Side-chain replacements in an antibody Fv designed against an AlpA family protein

The target is an AlpA family phage regulatory protein from Arcobacteraceae: MSDTLLKKPDILKILKIGRNKLYDIINSGDFIKPVRLPNTQIDLYSNNELQDWIQKQKEVRNKTPSFMSPNSQKREN

The starting Fv, numbered sequentially along each chain, is: VH: QVQLVQSGAEVKKPGSSVKVSCKASGYTSTNRSFHWVRQAPGQGLEWIGYIDLDLEQIEYNQNFKDKATITADESTNTAYMELSSLRSEDTAFYFCARFRFALDYWGQGTTVTVSS VL: DIQLTQSPSSLSASVGDRVTMSCKSSQSLLSSVNGKSRLAWYQQKPGKAPKLLIYWADTLESGVPSRFSGSGSGTDFTLTISSLQPEDIATYYCHQWSSGYTFGGGTKLEIK

Modelled complex:
Amino acid sequence: MSDTLLKKPDILKILKIGRNKLYDIINSGDFIKPVRLPNTQIDLYSNNELQDWIQKQKEVRNKTPSFMSPNSQKREN
Amino acid sequence: QVQLVQSGAEVKKPGSSVKVSCKASGYTSTNRSFHWVRQAPGQGLEWIGYIDLDLEQIEYNQNFKDKATITADESTNTAYMELSSLRSEDTAFYFCARFRFALDYWGQGTTVTVSS
Amino acid sequence: DIQLTQSPSSLSASVGDRVTMSCKSSQSLLSSVNGKSRLAWYQQKPGKAPKLLIYWADTLESGVPSRFSGSGSGTDFTLTISSLQPEDIATYYCHQWSSGYTFGGGTKLEIK
């Protein structure tokens, strides 16, 4: 079973997010690390690692009930 | 060390156009974005738009969509901004800058003067 | 569109003074991704390009003197110079990238 290397536009499309949110994610230090092929200057990303990262976000969601989002916390207090 | 070097000062007549270049040198990062910022004499900073070579996106400030055209030559790490239909109020310093966590590297600026 | 309002528009202080200046955003700049605010501070001297001082509201850029600090979150932000030096004469701008890429109007800092 082979992996696929993704460019940043592919990540935007898969996650359905915009530029600023993607760079916030990348710059947070908690996102997947890039893969750089020999003789390239472009950061690429493993799709297998991206899928693992998505699964990690689902686990965070399951620990934080939906009615406890930052905005709803103010309303419930 | 990353440097952004811009083309030299321009003096233009109303109704003409100008193309400013911004070349990244010493570039070892894959964070390949070019933002353009205007500063009219005695005024503040005004964002014009960007080209992001990694995201393959271009975005303009709405106020500049009919004035500025941003392009790039990826093989030379050079961005260009063309200003069309120049008027006296287009007289300003024009900066390019790279965005990583913020606008961390800036070009030296290019003066564009529009006068009869 | 997000508006950034800087105050005061100009400021005069003595060498050694603690100097503060304000940037207020019309909308929250807080990122839901990392809990940090999408705000930076720049120093600009006449005839020069702006220089990045602080990003994510409170993170000091490498090579910037430790007398500079940023604080605040969401909509209200402060740049502080703990002990003003002669070379700090400049105009200071805040900048956001939460929606568009808006700059504040600037605070011009002078030495008495």
């Amino acid at each position: 079973m082979s992996d696929t290397l993704l460019k940043k536009p592919d990540i935007l499309k898969i996650l359905k997010i915009g530029r600023n949110k993607l760079y916030d994610i990348i710059n947070s230090g908690d996102f997947i690390k890039p893969v750089r092929l020999p003789n390239t200057q472009i950061d690429l990303y493993s799709n297998n690692e991206l899928q693992d990262w998505i699964q990690k976000q689902k686990e965070v969601r399951n620990k934080t009930p939906s009615f406890m989002s930052p905005n709803s916390q103010k309303r419930e207090n | 060390q990353v440097q952004l070097v811009q083309s030299g000062a321009e003096v233009k007549k109303p109704g003409s156009s100008v193309k400013v270049s911004c070349k990244a040198s010493g570039y070892t990062s894959t964070n390949r974005s070019f933002h353009w910022v205007r500063q009219a004499p005695g005024q503040g900073l005004e964002w014009i738009g960007y080209i992001d070579l990694d995201l393959e996106q271009i975005e303009y400030n709405q106020n500049f969509k009919d004035k500025a055209t941003i392009t790039a030559d990826e093989s030379t790490n050079t961005a260009y901004m063309e200003l069309s239909s120049l008027r006296s109020e287009d007289t300003a310093f024009y900066f390019c800058a790279r965005f990583r966590f913020a606008l961390d590297y800036w070009g030296q600026g290019t003066t564009v003067t529009v006068s009869s | 569109d997000i508006q950034l309002t800087q105050s005061p528009s100009s400021l005069s202080a003595s060498v050694g003074d603690r100097v503060t200046m304000s940037c207020k955003s019309s909308q929250s700049l807080l990122s839901s991704v990392n809990g940090k605010s999408r705000l930076a501070w720049y120093q600009q001297k006449p005839g020069k390009a702006p220089k990045l001082l602080i990003y994510w509201a409170d993170t000091l850029e490498s090579g910037v003197p430790s007398r500079f600090s940023g604080s605040g979150s969401g909509t209200d932000f402060t740049l502080t110079i703990s002990s003003l030096q002669p070379e700090d004469i400049a105009t200071y701008y805040c900048h956001q990238w939460s929606s568009g890429y808006t700059f504040g109007g600037g605070t011009k800092l002078e030495i008495k």

All structures here are computed, and the effects on binding are predicted from them rather than measured.

The first variant, VH p.Asn31Glu + VL p.Trp97Ser, is predicted to improve binding and becomes the template. VH Asn31 has no stable partner, whereas the longer glutamate lies against target Tyr23. VL 97 keeps its backbone hydrogen bond to target Asn20, though VH Asp54 loses its salt bridge to target Lys8. The glutamate is the likelier contributor, but neither replacement is tested alone.

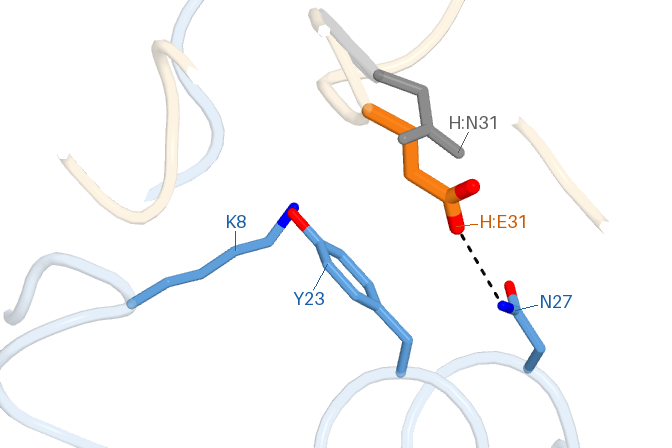
VH p.Asn31Glu near target Lys8, Tyr23 and Asn27, with the old side chain gray, the new one orange and target residues blue. Throughout, dashed lines are the polar contacts of just the one model drawn; the text goes by what most predictions agree on, which may be fewer bonds.

VH p.Tyr50Trp + VH p.Phe101Tyr scores below the template. The new rings meet target Arg19 and Asn27, respectively, just as the old ones do, and VH Asp54 even regains its salt bridge. The contacts leave the decline unexplained.

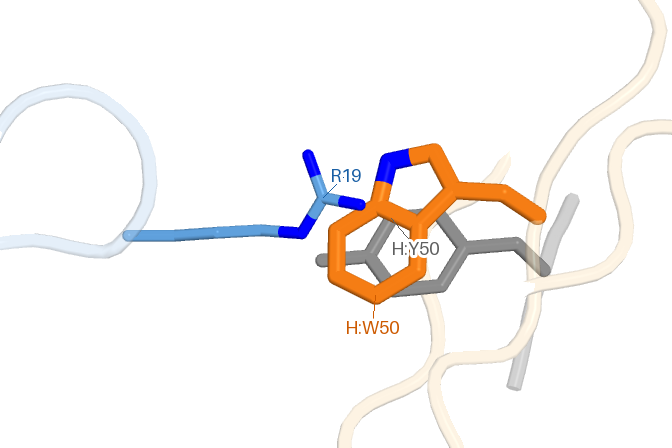
VH p.Tyr50Trp beside target Arg19.

With VH p.Tyr27Leu + VH p.Leu55Asp + VL p.Ser31Ala, predicted affinity falls sharply, and the Fv cannot be placed reliably. In the template, VH Leu55 nestles among target Lys8, Leu12, Arg19 and Tyr23, VL Ser31 hydrogen-bonds to target Asp24, and VH Tyr27 only grazes target Gln41. Putting a carboxylate in the leucine's place and removing the serine hydroxyl could both be costly.

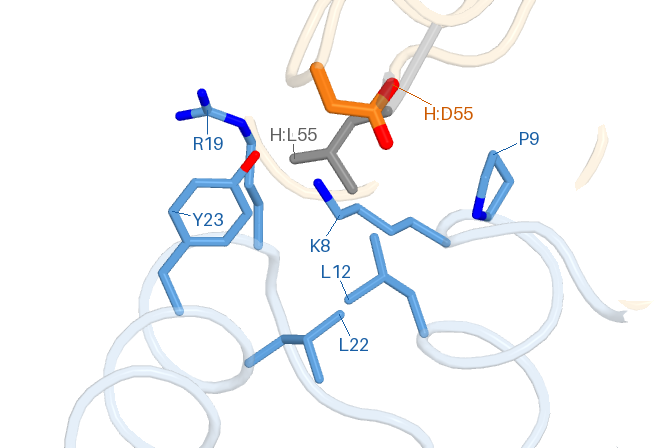
VH p.Leu55Asp among target Lys8, Leu12, Arg19 and Tyr23.

VH p.Tyr50Glu + VL p.Ser31Arg scores far below the template. Both new charges find partners, the glutamate with target Arg19 and the arginine with target Asp24. However, VL Val33 leaves target Lys21, and VL Arg38 and VL Ser97 lose target Asn20. The salt bridges apparently do not repay the disturbance along this helix.

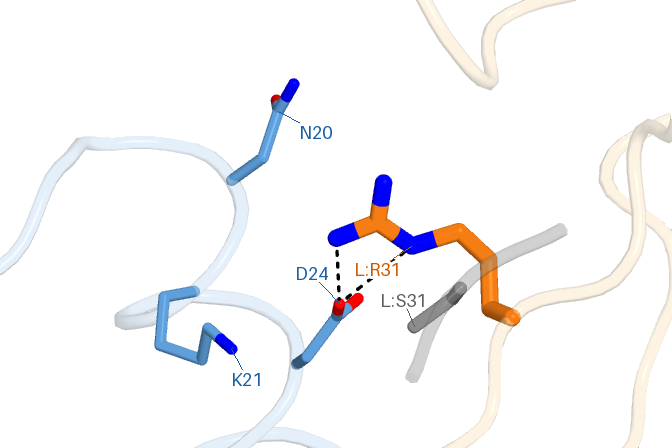
VL p.Ser31Arg with target Asn20, Lys21 and Asp24.

Predicted affinity for VH p.Phe101Glu + VL p.Tyr101Trp rises, and this variant becomes the template. In CDR-L3, a tyrosine hydrogen bond to target Arg19 gives way to tryptophan packing, and VH Phe99 also closes on that arginine. VH Glu101 only brushes target Asn27, where the phenylalanine rested. A broad indole suits an arginine side chain and may explain the gain, though the two replacements are not separated.

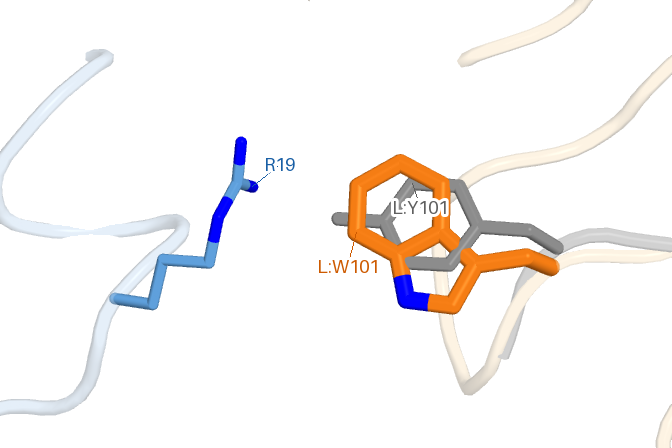
VL p.Tyr101Trp beside target Arg19.

VH p.Glu31Asp + VH p.Arg32Tyr + VL p.Ser32Asp is predicted to impair binding severely. In this template, VH Glu31 forms a salt bridge with target Arg19 as well as lying against Tyr23. The shorter aspartate does neither and sits near target Asp43, where repulsion is likely. VH Tyr32 finds no lasting partner, and a new salt bridge from VL Asp32 to target Lys21 seems insufficient to compensate.

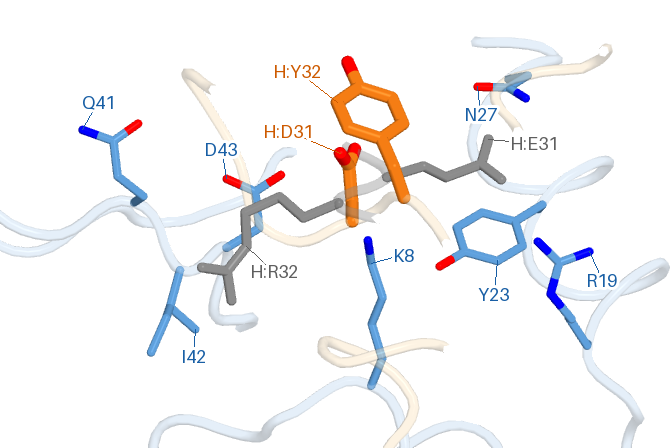
VH p.Glu31Asp + VH p.Arg32Tyr near target Arg19, Tyr23, Gln41 and Asp43.

VH p.Glu31Leu + VH p.Arg32Tyr scores below the template. Leucine cannot form the salt bridge to target Arg19 and merely skims target Lys8, Tyr23 and Asp43, while the tyrosine again goes unpartnered. The drop is milder than with aspartate, perhaps because leucine avoids the charge repulsion, although VL 32 also differs between these variants.

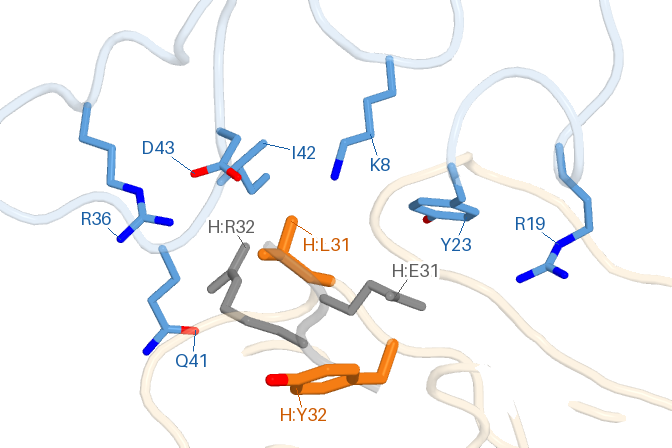
VH p.Glu31Leu + VH p.Arg32Tyr near target Lys8, Arg19, Tyr23 and Asp43.

VH p.Ser29Gly + VH p.Arg100Gln + VL p.Ser97Trp scores above the template and takes its place. The two VH positions have little contact before or after, and the restored VL Trp97 keeps the backbone bond to target Asn20. The gains lie nearby: VH Thr30 hydrogen-bonds to target Asn27, VH Glu101 settles against the same residue, and VL Val33 recovers target Ile25. Glycine may let CDR-H1 fit more closely, but its share cannot be isolated.

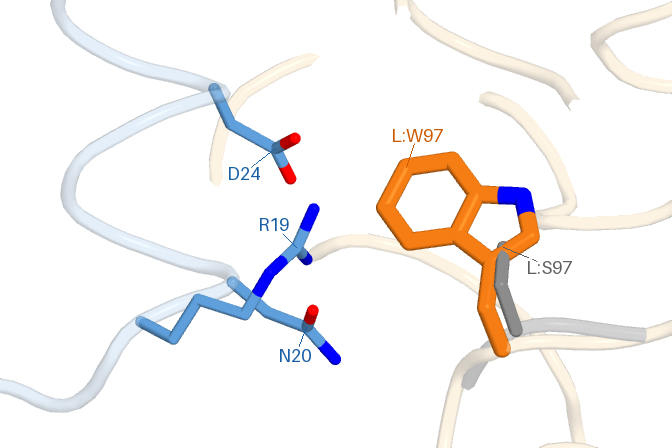
VL p.Ser97Trp with target Arg19, Asn20 and Asp24.

For VH p.Asp54Lys + VH p.Leu55Phe, predicted affinity falls steeply, and no dependable binding arrangement emerges. VH Asp54 pairs with target Lys8 in the template, so lysine would turn an attraction into a repulsion. Phenylalanine may also be too bulky for the niche that VH Leu55 fills.

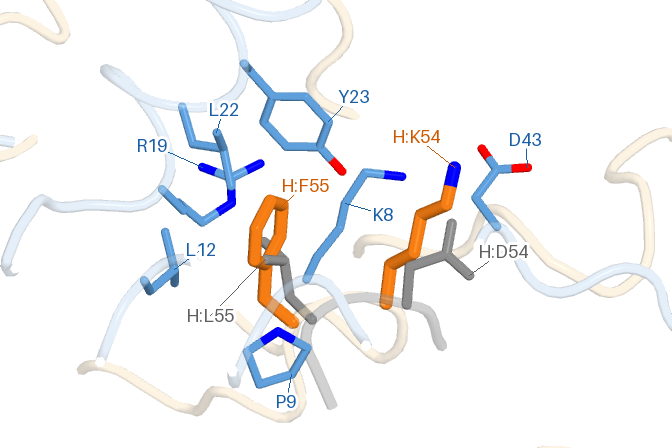
VH p.Asp54Lys + VH p.Leu55Phe near target Lys8, Leu12, Arg19 and Tyr23.

VH p.Phe99Glu + VH p.Glu101Thr, both in CDR-H3, is predicted to impair binding greatly. VH Glu99 turns a marginal contact with target Arg19 into a salt bridge, but the threonine no longer holds target Asn27. VH Thr30 also loses its contacts with target Lys8, Ile26 and Asn27. Those losses appear to outweigh the extra charge pair.

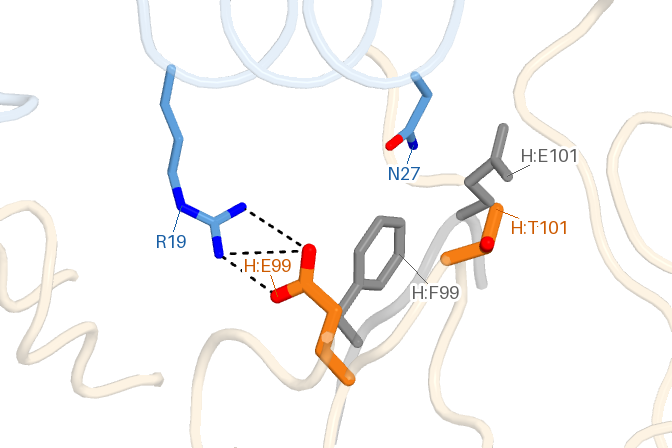
VH p.Phe99Glu + VH p.Glu101Thr with target Arg19 and Asn27.

VH p.Asp54Ile + VL p.Val33Pro scores below the template. Isoleucine gives up the salt bridge to target Lys8, and proline touches only target Asp24, where valine also covers Lys21 and Ile25. VH Thr30 comes away too, so the cost is plausibly spread over both chains.

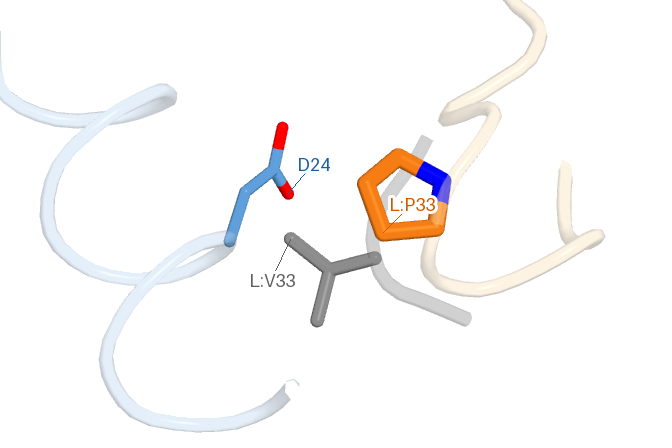
VL p.Val33Pro beside target Asp24, with the earlier binder superposed on the new pose.

With VH p.Glu31Gly + VL p.Ser32Arg, predicted affinity falls. Glycine has no side chain to offer target Arg19 or Tyr23, and the adjacent VH Thr30 loses its hold as well. VL 32 just trades a glancing contact with target Lys21 for one with Arg75, which suggests that the main loss is in CDR-H1.

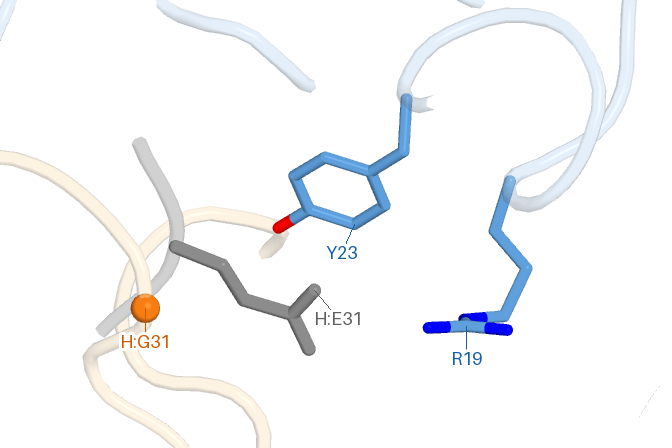
VH p.Glu31Gly with target Arg19 and Tyr23.

VH p.Glu101Phe + VL p.Val33Thr + VL p.Trp97Phe is predicted to impair binding. VH 101 still rests on target Asn27, and VL 97 retains its backbone bond to target Asn20. The visible change is at VL 33, where threonine hydrogen-bonds to target Lys21 but gives up packing against Lys21 and Ile25. This patch may prefer a fully nonpolar partner.

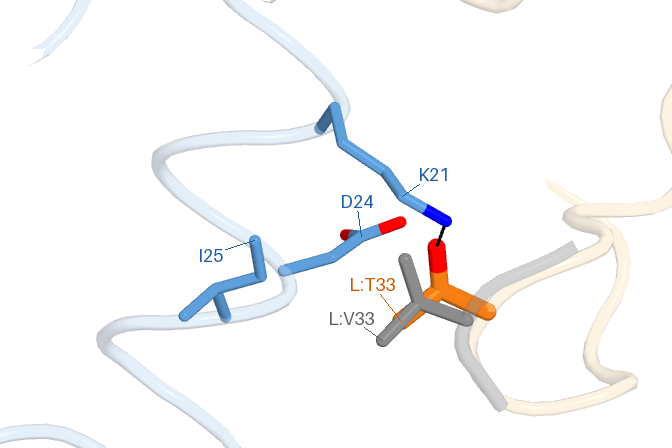
VL p.Val33Thr against target Lys21, Asp24 and Ile25.

VH p.Thr30Glu + VH p.Leu55Glu scores far below the template, and its placement on the target is uncertain. It replaces both the compact threonine that engages target Lys8, Ile26 and Asn27 and the leucine that reaches target Leu12. Carboxylates are expensive to strip of water and probably fit poorly in such close quarters.

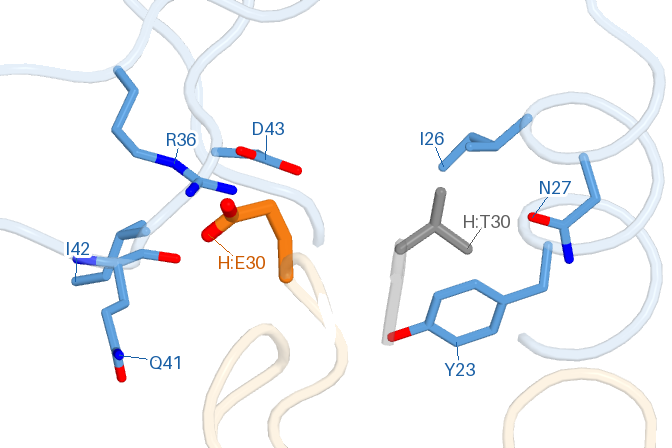
VH p.Thr30Glu near target Tyr23, Ile26 and Asn27, with the variant superposed on the earlier design's pose.

For VH p.Glu56Trp + VH p.Glu101Gln, predicted affinity falls a long way. VH Glu56 pairs with target Lys7 and lies against Pro9, and tryptophan keeps neither contact despite its size. The glutamine makes only light contact with target Asn27. The lost charge pair is a plausible cause, though both replacements may contribute.

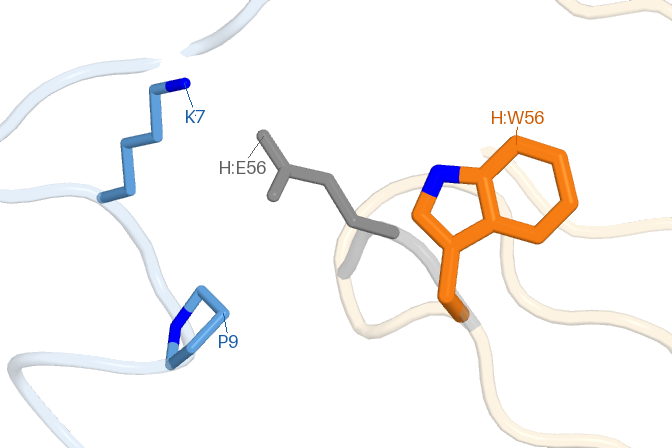
VH p.Glu56Trp near target Lys7 and Pro9.

VH p.Tyr50Leu + VH p.Asp52Trp is predicted to impair binding strongly. Leucine loses a faint contact with target Arg19, while tryptophan swaps the aspartate's hydrogen bond to target Tyr23 for packing against Tyr23 and Arg19. VH Glu59 takes over the Arg19 salt bridge from VH Glu31, and VH Leu55 loses target Leu12. The large ring may be displacing its neighbors.

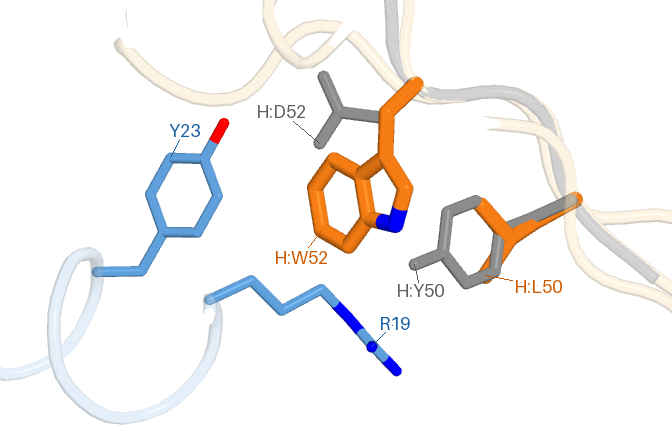
VH p.Tyr50Leu + VH p.Asp52Trp with target Arg19 and Tyr23.

VH p.Asp52Thr + VL p.Arg38Phe scores far below the template and yields no trustworthy model of the complex. In the template, VH Asp52 hydrogen-bonds to target Tyr23, while VL Arg38 pairs with target Asp24 and leans on Asn20. Disturbing a polar anchor on each chain at once could account for the result.

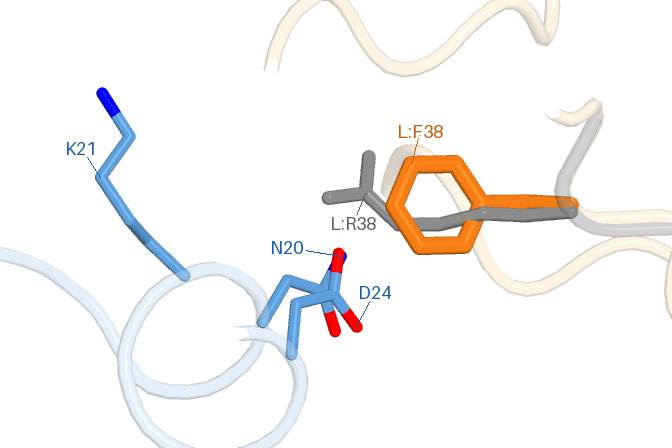
VL p.Arg38Phe near target Asn20, Lys21 and Asp24, with the variant superposed on the earlier design's pose.

With VH p.Arg32Gln + VH p.Leu55Ile, predicted affinity falls sharply. Isoleucine touches the same target residues as leucine, but VH 32 lets go of target Gln41, and VL Ser98 loses its backbone hydrogen bond to target Asn20. Isoleucine's different branching may matter, but these contacts do not readily explain so large a drop.

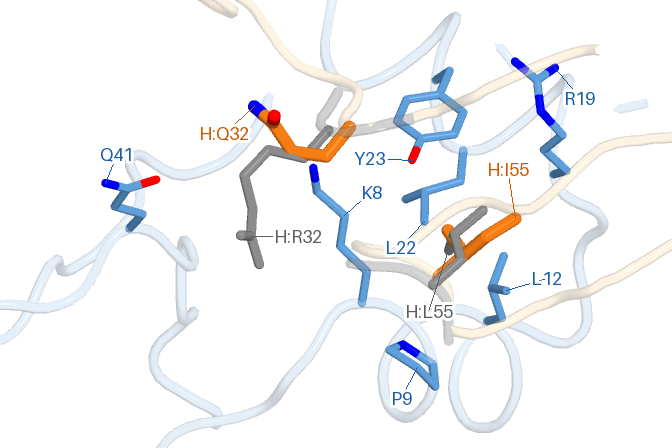
VH p.Arg32Gln + VH p.Leu55Ile with target Lys8, Leu12, Arg19, Tyr23 and Gln41.

The best design is the eighth variant, which scores far above the start and has a confidently modeled interface. Its net changes are VH p.Ser29Gly + VH p.Asn31Glu + VH p.Arg100Gln + VH p.Phe101Glu + VL p.Tyr101Trp.

Its sequence is: VH: QVQLVQSGAEVKKPGSSVKVSCKASGYTGTERSFHWVRQAPGQGLEWIGYIDLDLEQIEYNQNFKDKATITADESTNTAYMELSSLRSEDTAFYFCARFQEALDYWGQGTTVTVSS VL: DIQLTQSPSSLSASVGDRVTMSCKSSQSLLSSVNGKSRLAWYQQKPGKAPKLLIYWADTLESGVPSRFSGSGSGTDFTLTISSLQPEDIATYYCHQWSSGWTFGGGTKLEIK

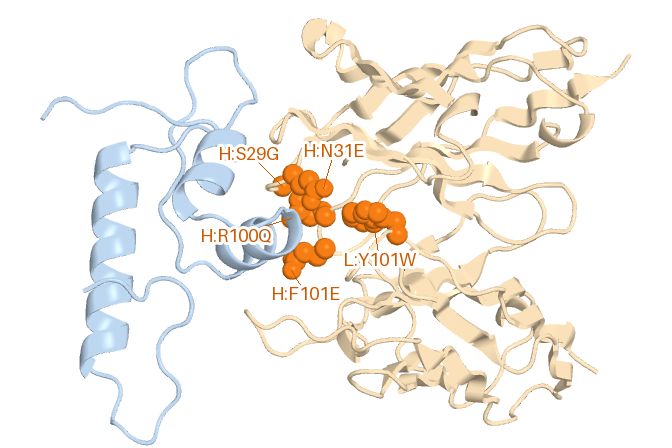
The whole final complex, with the target pale blue, the binder pale orange and side chains that differ from the start as orange spheres.

The predictions favor a binder that surrounds target Arg19 and Tyr23 with a mix of polar and nonpolar groups: glutamate at VH 31, aspartate at VH 52, leucine at VH 55 and tryptophan at VL 101. Beside these, they favor acids at VH 54 and VH 56 for target Lys8 and Lys7, and a compact hydrogen-bonding VH Thr30 that, with VH Glu101, meets target Asn27. Target Asp24 is best served by VL Ser31 and VL Arg38, with nonpolar VL Val33 covering target Lys21 and Ile25 and backbone hydrogen bonds tying CDR-L3 to target Asn20.

Because the replacements come in groups, each preference is an inference. On that basis, the predictions argue against replacing VH Leu55 or VH Arg32, shortening or neutralizing VH Glu31, and exchanging the CDR-H2 acids for bulky or basic residues. They also give no reward to extra salt bridges made at the expense of existing packing and hydrogen bonds.